Substitutions in an antibody Fv against ribosomal protein L30e

The surface covered by this antibody Fv consisted mainly of a helix and the strand beside it, with nonpolar side chains toward one end of the helix and glutamates toward the other. It belonged to 50S ribosomal protein L30e from Candidatus Woesearchaeota. All structures and binding outcomes here were computed, not measured.

Target sequence: MAKKKTIPFLQELKKLLETKKLVLGSERTIKLLKKNMLKKVILTINCDLKTLARIEKYAELSKVELQKTNYTNERLGTLCKKPFSISVIGVLE

Starting design: VH: EVQLQQSGAELVKPGASVKLSCKASGYTYPFSYIHWVKQRPGQGLEWIGLINPNNGNTYYNEKFKTRATLTVDKSSSTAYMQLSSLTSEDSAVYYCARRIAGGVFKRMQVWGTGTTVTVSS VL: QIVLTQSPALMAASPGEKVTITCSVSSSVLQRSLHWYQQKSETSPKPWIYGASLLASGVPIRFSGSGSGTSYSLTISSLEAEDAATYYCQQSNSYPYTFGGGTKLEIK

Predicted structure:
């Protein structure tokens, strides 16, 4: 079993924060997902179930990758240096 | 709309093999995994395994791994399950079912009509 | 493997009654990985509730689902004759996927 001990998500997230290509929050992410403007969506482990269902639907229609994480919305908010919890992040093309 | 058409009933002898088919229609194929599920008469549901039709990769329930073989023919959008060394315990209805590839919930969203296999000596 | 135990295995209730079916899970699963299917005689299972509490398309709002961790339930707020069926819970949290033994619901 080839198991790599890396933190590719954290490195990717830090790079994306510098580029201003992140859309924070579920409603803004869903809006841009419907407009086919995202290359992927990043999800917390504790994202609201109804929000997950909406994202699954539109991501399938738009052929957009869903990246699952083991981070909570509180942790993801901290990583994005925001004073609020973030359950969903969209990544712009 | 997605539909899964399954092959017709099979009557086979113990020790034989059977190959069941599951043809998908009505959607773009690359966004589905195909699952197989067994249901013995009057009994519950048992998961056999899944196949990714895009690359042929499979995952099996260990209980079936030595006797079941899942395959796919992408050109015909048809998934197959071959079950070998049949016994009377294999008499059941076998379902195929579709799951969204890359989905979050990983539920079986569309079920085929089922194929009845009867193993009789 | 994760074992799902449904209770009761068989029940009968009258139209208008509230019905609750339970699914006990041998180790904790995510709500998003717990699903329910309805199966009527001689037909394929139908998606009914997914992610513990989300109704599949076309499912009447008298159905609801709840639970977390190791304990989940399906509730019918006011039973109708068309609800007679067998209900199965299923987990997609870990391979192999497993189903509960089913609850057969009959109308008195």
């Amino acid at each position: 079993m080839a198991k790599k001990k890396t933190i590719p998500f954290l490195q990717e997230l830090k790079k994306l924060l510098e580029t201003k290509k992140l859309v924070l929050g579920s409603e803004r992410t869903i809006k841009l997902l419907k407009k086919n403007m995202l290359k992927k969506v990043i999800l917390t482990i504790n994202c609201d179930l109804k929000t997950l269902a909406r994202i699954e639907k539109y991501a399938e229609l738009s052929k957009v990758e869903l990246q699952k994480t083991n981070y909570t919305n509180e942790r993801l908010g901290t990583l994005c240096k925001k004073p609020f919890s973030i359950s969903v992040i969209g990544v712009l093309e | 709309e997605v539909q899964l058409q399954q092959s017709g009933a099979e009557l086979v002898k113990p020790g034989a093999s059977v190959k069941l088919s599951c043809k998908a229609s009505g959607y773009t194929y690359p966004f589905s995994y195909i699952h197989w599920v067994k249901q013995r008469p009057g009994q519950g549901l048992e998961w056999i395994g899944l196949i990714n039709p895009n690359n042929g990769n499979t995952y099996y329930n260990e209980k079936f791994k030595t006797r079941a073989t899942l395959t796919v023919d992408k050109s015909s959008s048809t998934a197959y399950m071959q079950l070998s060394s049949l016994t009377s315990e294999d008499s059941a209805v076998y379902y195929c079912a579709r799951r969204i590839a890359g989905g979050v919930f990983k539920r079986m969203q569309v079920w085929g009509t089922g194929t009845t296999v009867t193993v009789s000596s | 493997q994760i074992v799902l135990t449904q209770s009761p295995a068989l029940m009968a209730a009258s139209p208008g009654e509230k019905v609750t079916i339970t699914c006990s899970v041998s180790s904790s699963v995510l709500q998003r990985s717990l699903h329910w299917y309805q199966q009527k005689s001689e037909t394929s299972p139908k998606p009914w509730i997914y992610g513990a509490s989300l109704l599949a398309s076309g499912v009447p709002i008298r159905f609801s689902g709840s639970g977390s961790g190791t304990s989940y339930s399906l509730t019918i707020s006011s039973l109708e004759a068309e609800d007679a069926a067998t209900y199965y819970c299923q987990q997609s949290n870990s391979y192999p996927y497993t189903f509960g033994g089913g609850t057969k619901l009959e109308i008195k």

Binder residues are labelled HC (heavy chain) or LC (light chain) and numbered sequentially along each chain; unlabelled residues are the target's.

At the start, CDR-H3 made most of the contacts. HC V104 and HC F105 rested on the helix and hydrogen-bonded to E56 through their backbones, while HC R98 and HC R107 formed salt bridges with E60 and E56, respectively. This design was the first lead.

The first mutant combined R to N at HC position 98, R to T at HC position 107 and L to M at LC position 54. Against the lead, its predicted binding was far worse. It could not be placed confidently on the target. Losing the arginines that paired with the glutamates was a plausible cause, although the side chain against L49 had changed too.

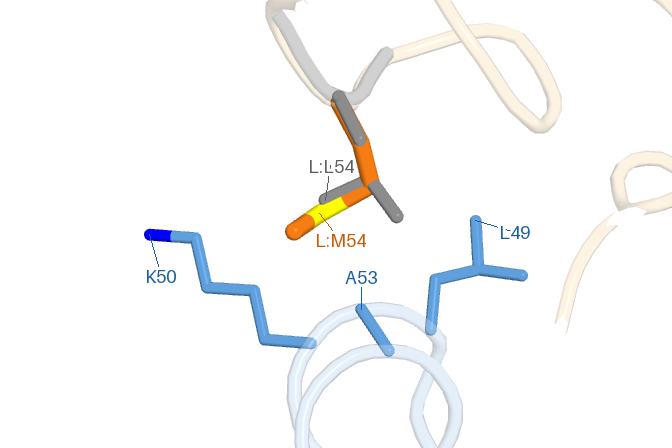
L to M at LC position 54, overlaid on the earlier pose, with the old side chain gray, the new one orange and target L49, K50 and A53 blue. Throughout, dashed lines are the polar contacts of just the one model drawn; only those that persist from model to model count as bonds in the text.

The mutant with G to I at LC position 51 fell far short of the current lead in predicted binding. This CDR-L2 glycine had only grazed L49, and isoleucine gave no reliable complex. Glycine has no side chain, so there may have been no room for a branched one.

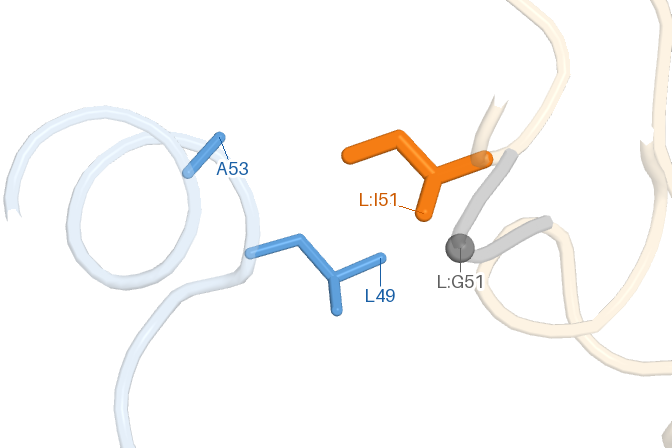
G to I at LC position 51, with target L49 and A53.

With G to M at LC position 51, the binder was predicted to hold much less tightly. Its placement was again uncertain. Methionine is unbranched and flexible, which suggested that the difficulty near L49 was bulk in general, or a backbone shape that needed glycine.

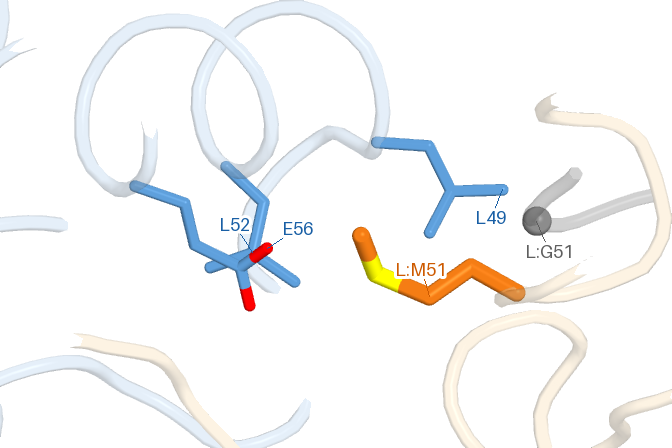
G to M at LC position 51, with target L49, L52 and E56.

Changing L to N at LC position 54 made the modelled binder far less sticky. The leucine had lain against L49, and no dependable pose emerged without it. A polar amide is costly to bury, so asparagine probably suited this nonpolar contact poorly.

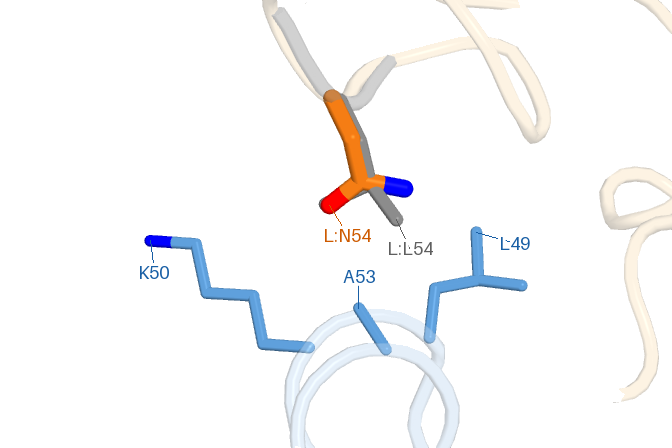
L to N at LC position 54, overlaid on the earlier pose, with target L49, K50 and A53.

Set against the current lead, F to W at HC position 105 was predicted to be far worse. Phenylalanine had covered L52, A53 and E56, whereas tryptophan left the binding arrangement unresolved. Both are aromatic, but the larger double ring may not have fitted against the helix.

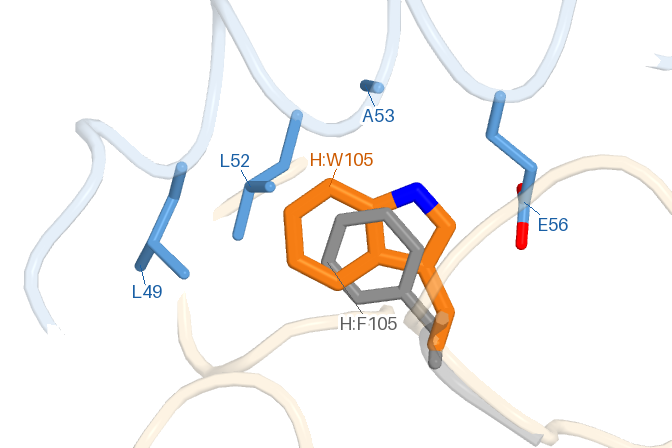
F to W at HC position 105, overlaid on the earlier pose, with target L49, L52, A53 and E56.

The mutant with A to T at LC position 52 outperformed the current lead in predicted binding and replaced it. Neither residue touched the target consistently, so the contacts did not explain the gain.

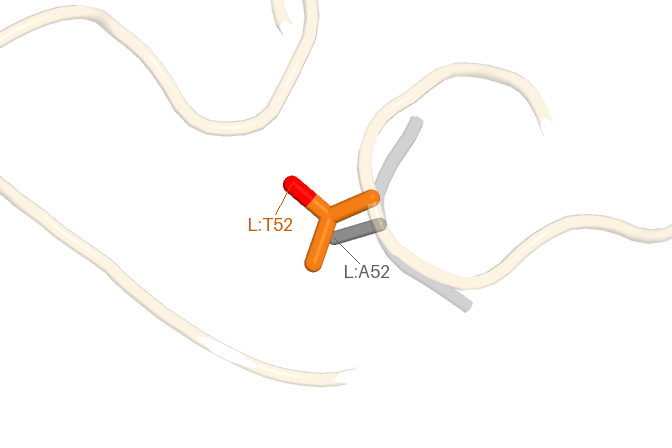
A to T at LC position 52, with no target residue close enough to draw.

With I to F at HC position 100, F to P at HC position 105 and R to I at HC position 107, binding was expected to be much weaker. No convincing complex was obtained. Proline lacks both the aromatic ring and a backbone NH to donate to E56, and isoleucine cannot form a salt bridge. Either loss, or the new bulk near E60, could have been responsible.

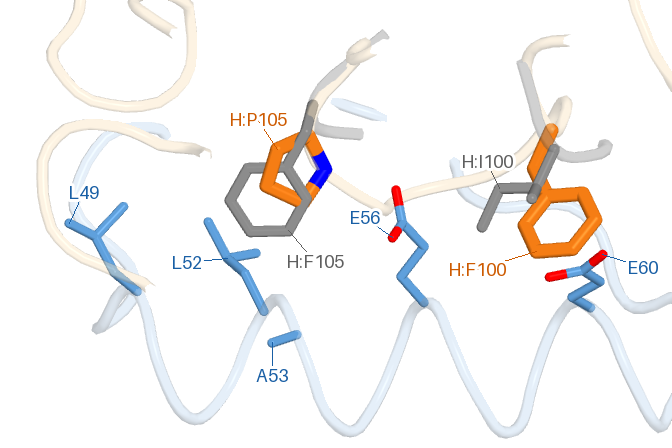
I to F at HC position 100 and F to P at HC position 105, overlaid on the earlier pose, with target L49, L52, A53, E56 and E60.

Together, I to G at HC position 100, G to P at HC position 103 and S to T at LC position 53 sharply reduced predicted affinity. The proline gained packing with L66 and K68 and a backbone hydrogen bond to K68, and contacts appeared elsewhere with E60 and E65. The threonine, like the serine, only brushed L49. However, HC position 100 lost E56 and E60, and HC V104 lost its hydrogen bond to E56. The gains apparently could not make up for that hold on the helix.

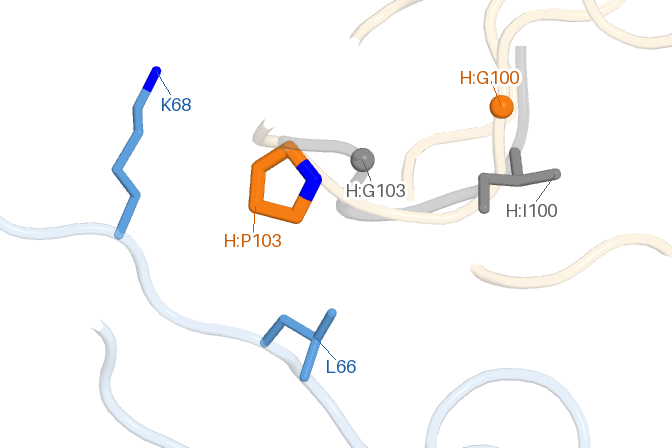
G to P at HC position 103 and I to G at HC position 100, with target L66 and K68 and the old binder overlaid on the new pose.

For Y to F at HC position 29, P to L at HC position 30 and L to I at LC position 54, the prediction was worse than for the current lead. The CDR-H1 positions gave up faint contacts with E60 and K63. Isoleucine kept L49 but traded K50 for A53. None of these small shifts stood out as the cause.

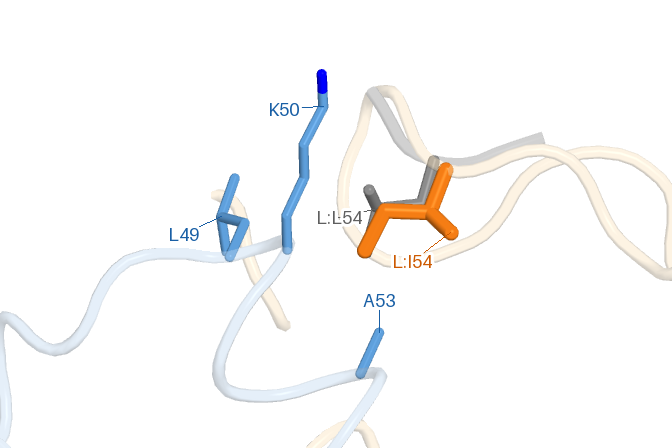
L to I at LC position 54, with target L49, K50 and A53.

The mutant carrying I to P at HC position 100, G to A at HC position 102 and Y to H at LC position 50 underperformed the current lead in computed binding. The new alanine met A59 and L66, and the loop backbone gained hydrogen bonds to E60. Yet proline kept only E56, dropping isoleucine's packing on E60, and histidine lost tyrosine's light touch on A53. Added contacts had again been a poor guide to the outcome.

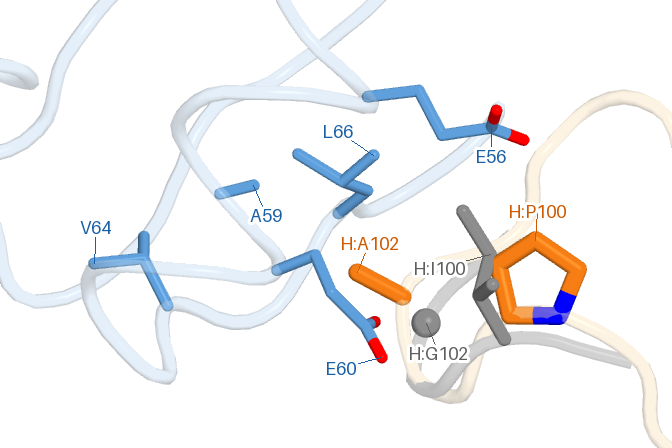
G to A at HC position 102 and I to P at HC position 100, with target E56, A59, E60, V64 and L66.

With I to R at HC position 100, G to N at HC position 102 and S to L at LC position 53, the binder was predicted to bind more tightly and became the current lead. Arginine preserved the packing on E56 and E60 and added salt bridges to both. Where glycine had skimmed L66, asparagine lay against E65 and L66 and hydrogen-bonded to the backbone of V64 and L66; an amide is a natural partner for exposed strand backbone. Leucine turned a glancing contact with L49 into nonpolar packing. Each could have helped, but none was tested alone.

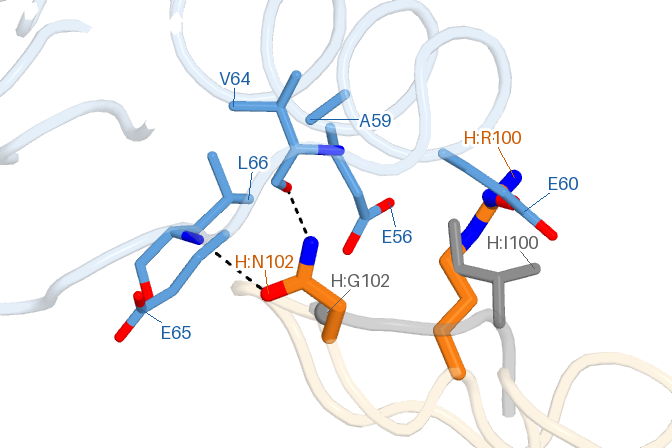
G to N at HC position 102 and I to R at HC position 100, with target E56, A59, E60, V64, E65 and L66.

Substituting F to G at HC position 31, A to I at HC position 101 and K to E at HC position 106 made the modelled binder stickier, and all three were carried forward. The lysine had sat near the like-charged K68, whereas glutamate formed a salt bridge with it. That reversal offered a plausible explanation, though it was not isolated. HC position 101 remained without a steady contact, and the gain came despite HC position 31 losing K63 and LC L54 losing L49.

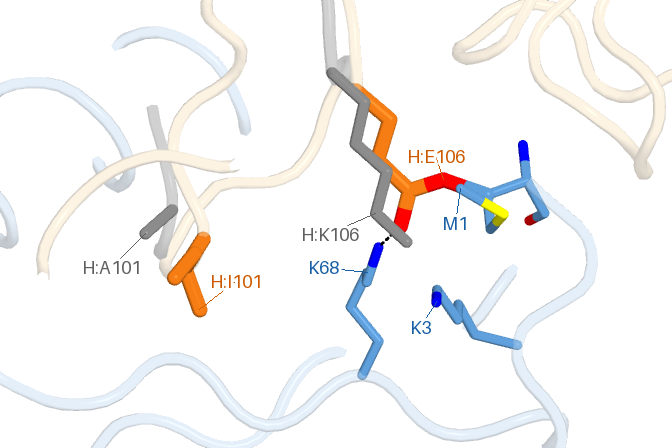
K to E at HC position 106 and A to I at HC position 101, with target M1, K3 and K68.

Compared with this new lead, R to H at HC position 100, S to V at LC position 92 and N to W at LC position 93 gave worse predicted binding. Histidine, shorter and usually neutral, still touched E60 but made no salt bridge, and HC F105 lost its hydrogen bond to E56. In CDR-L3, valine stayed clear of the target and tryptophan just reached I45, apparently too little to compensate.

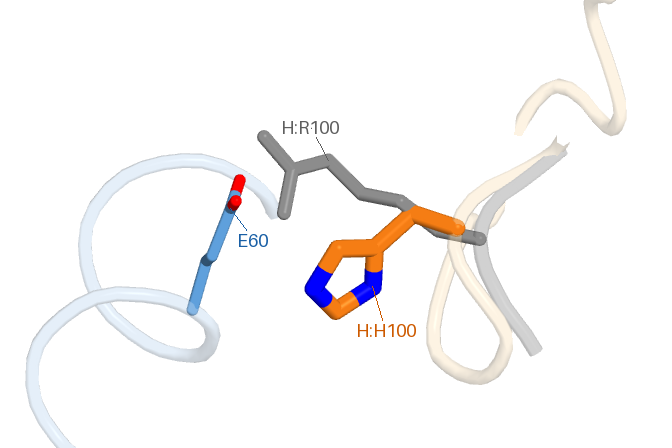
R to H at HC position 100, with target E60.

The mutant with S to F at LC position 94 roughly matched the current lead in predicted binding and was not kept. Neither side chain made a lasting target contact, consistent with a position that had room to spare.

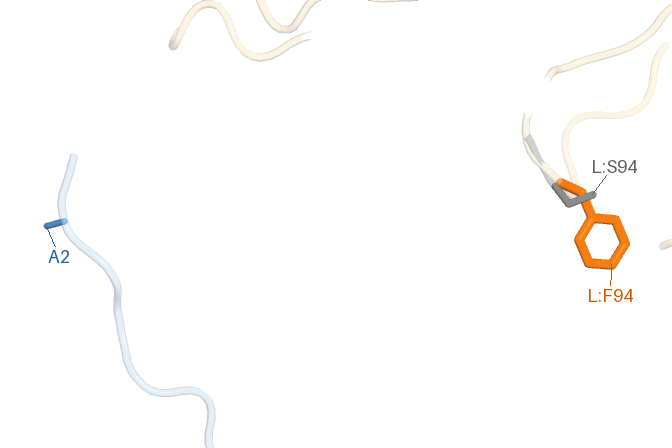
S to F at LC position 94, with target A2.

With R to N at HC position 100, N to S at HC position 102 and N to Y at LC position 93, the binder was expected to bind less tightly. A neutral hydrogen bond replaced the arginine's salt bridge to E60, although HC R98 picked up that pairing. Serine, perhaps too short, lost the hydrogen bonds to the backbone of V64 and L66. The tyrosine found no steady partner.

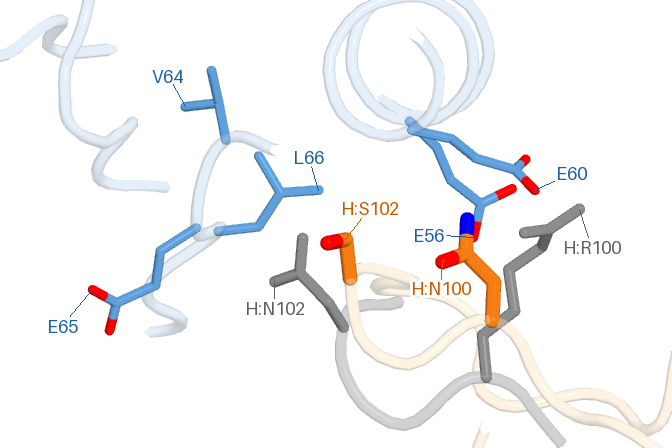
N to S at HC position 102 and R to N at HC position 100, with target E56, E60, V64, E65 and L66.

Combining F to Y at HC position 105, S to D at LC position 33 and G to D at LC position 51 left the modelled binder far less sticky. There was no trustworthy pose to inspect. The serine had made no regular contact, but the other substitutions put a hydroxyl and a charge at positions that had faced the nonpolar part of the helix, and either may have been unwelcome.

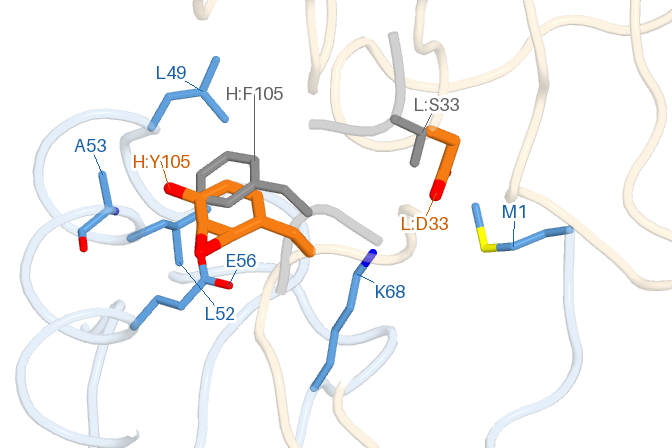
F to Y at HC position 105 and S to D at LC position 33, with target M1, L49, L52, A53, E56 and K68.

Relative to the current lead, R to K at HC position 100, L to Y at LC position 30 and N to R at LC position 93 were predicted to be worse. Lysine retained the packing and salt bridge with E60, tyrosine took over leucine's contact with I45, and LC position 93 stayed unengaged. The contacts therefore left the decline unexplained.

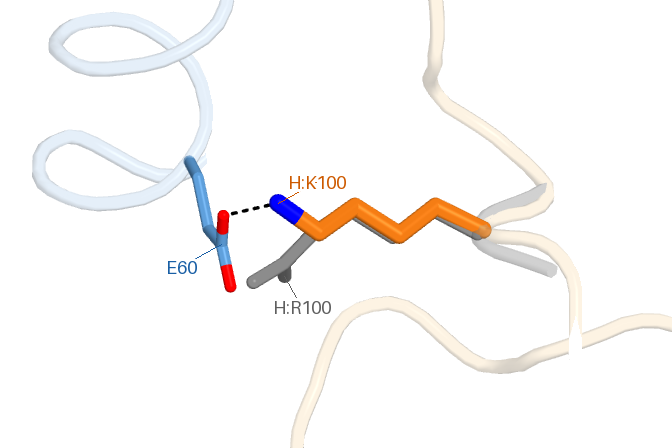
R to K at HC position 100, with target E60.

The mutant with only F to Y at HC position 105 trailed far behind the current lead in predicted binding. An added hydroxyl was enough to turn a defined fit against L52, A53 and E56 into an uncertain pose. As with tryptophan, the likely reason was a snug site with no space beyond the phenyl ring.

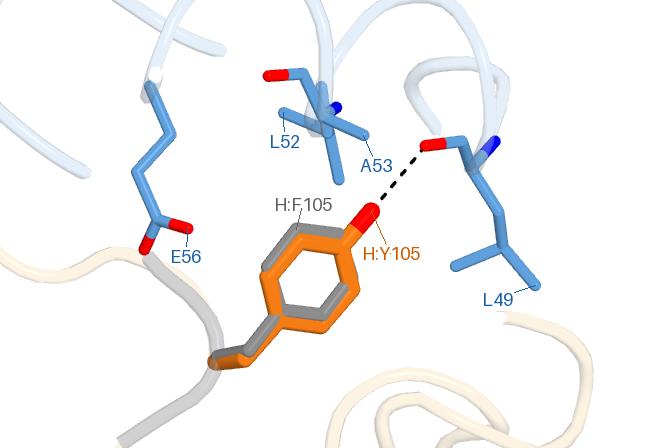
F to Y at HC position 105, with target L49, L52, A53 and E56.

The best design overall carried HC G31, HC R100, HC I101, HC N102, HC E106, LC T52 and LC L53, and was predicted to bind far better than the start.

Final design: VH: EVQLQQSGAELVKPGASVKLSCKASGYTYPGSYIHWVKQRPGQGLEWIGLINPNNGNTYYNEKFKTRATLTVDKSSSTAYMQLSSLTSEDSAVYYCARRRINGVFERMQVWGTGTTVTVSS VL: QIVLTQSPALMAASPGEKVTITCSVSSSVLQRSLHWYQQKSETSPKPWIYGTLLLASGVPIRFSGSGSGTSYSLTISSLEAEDAATYYCQQSNSYPYTFGGGTKLEIK

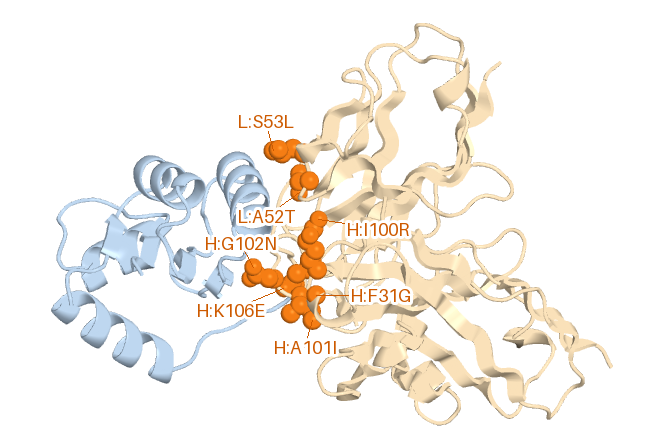
The final complex, with the target pale blue, the binder pale orange and side chains that differ from the start as orange spheres.

The predictions favored an interface carried by CDR-H3. On the helix, that meant nonpolar HC V104 and HC F105 against L52, with backbones free to hydrogen-bond to E56, and positive HC R100 and HC R107 opposite E60 and E56. On the strand, it meant the amide of HC N102 at the backbone of V64 and L66, and negative HC E106 facing K68. Around this core, LC L53 and LC L54 covered L49, K50 and A53, while LC L30, LC Q31 and LC Y95 met I45, L49 and M1, respectively.

Several of these preferences rested on grouped substitutions; every replacement of HC R100, for instance, came with a change at LC position 93. The firmest evidence came from single substitutions, where the predictions favored avoiding anything larger than phenylalanine at HC position 105, a bulky residue in place of LC G51, and a polar amide in place of LC L54.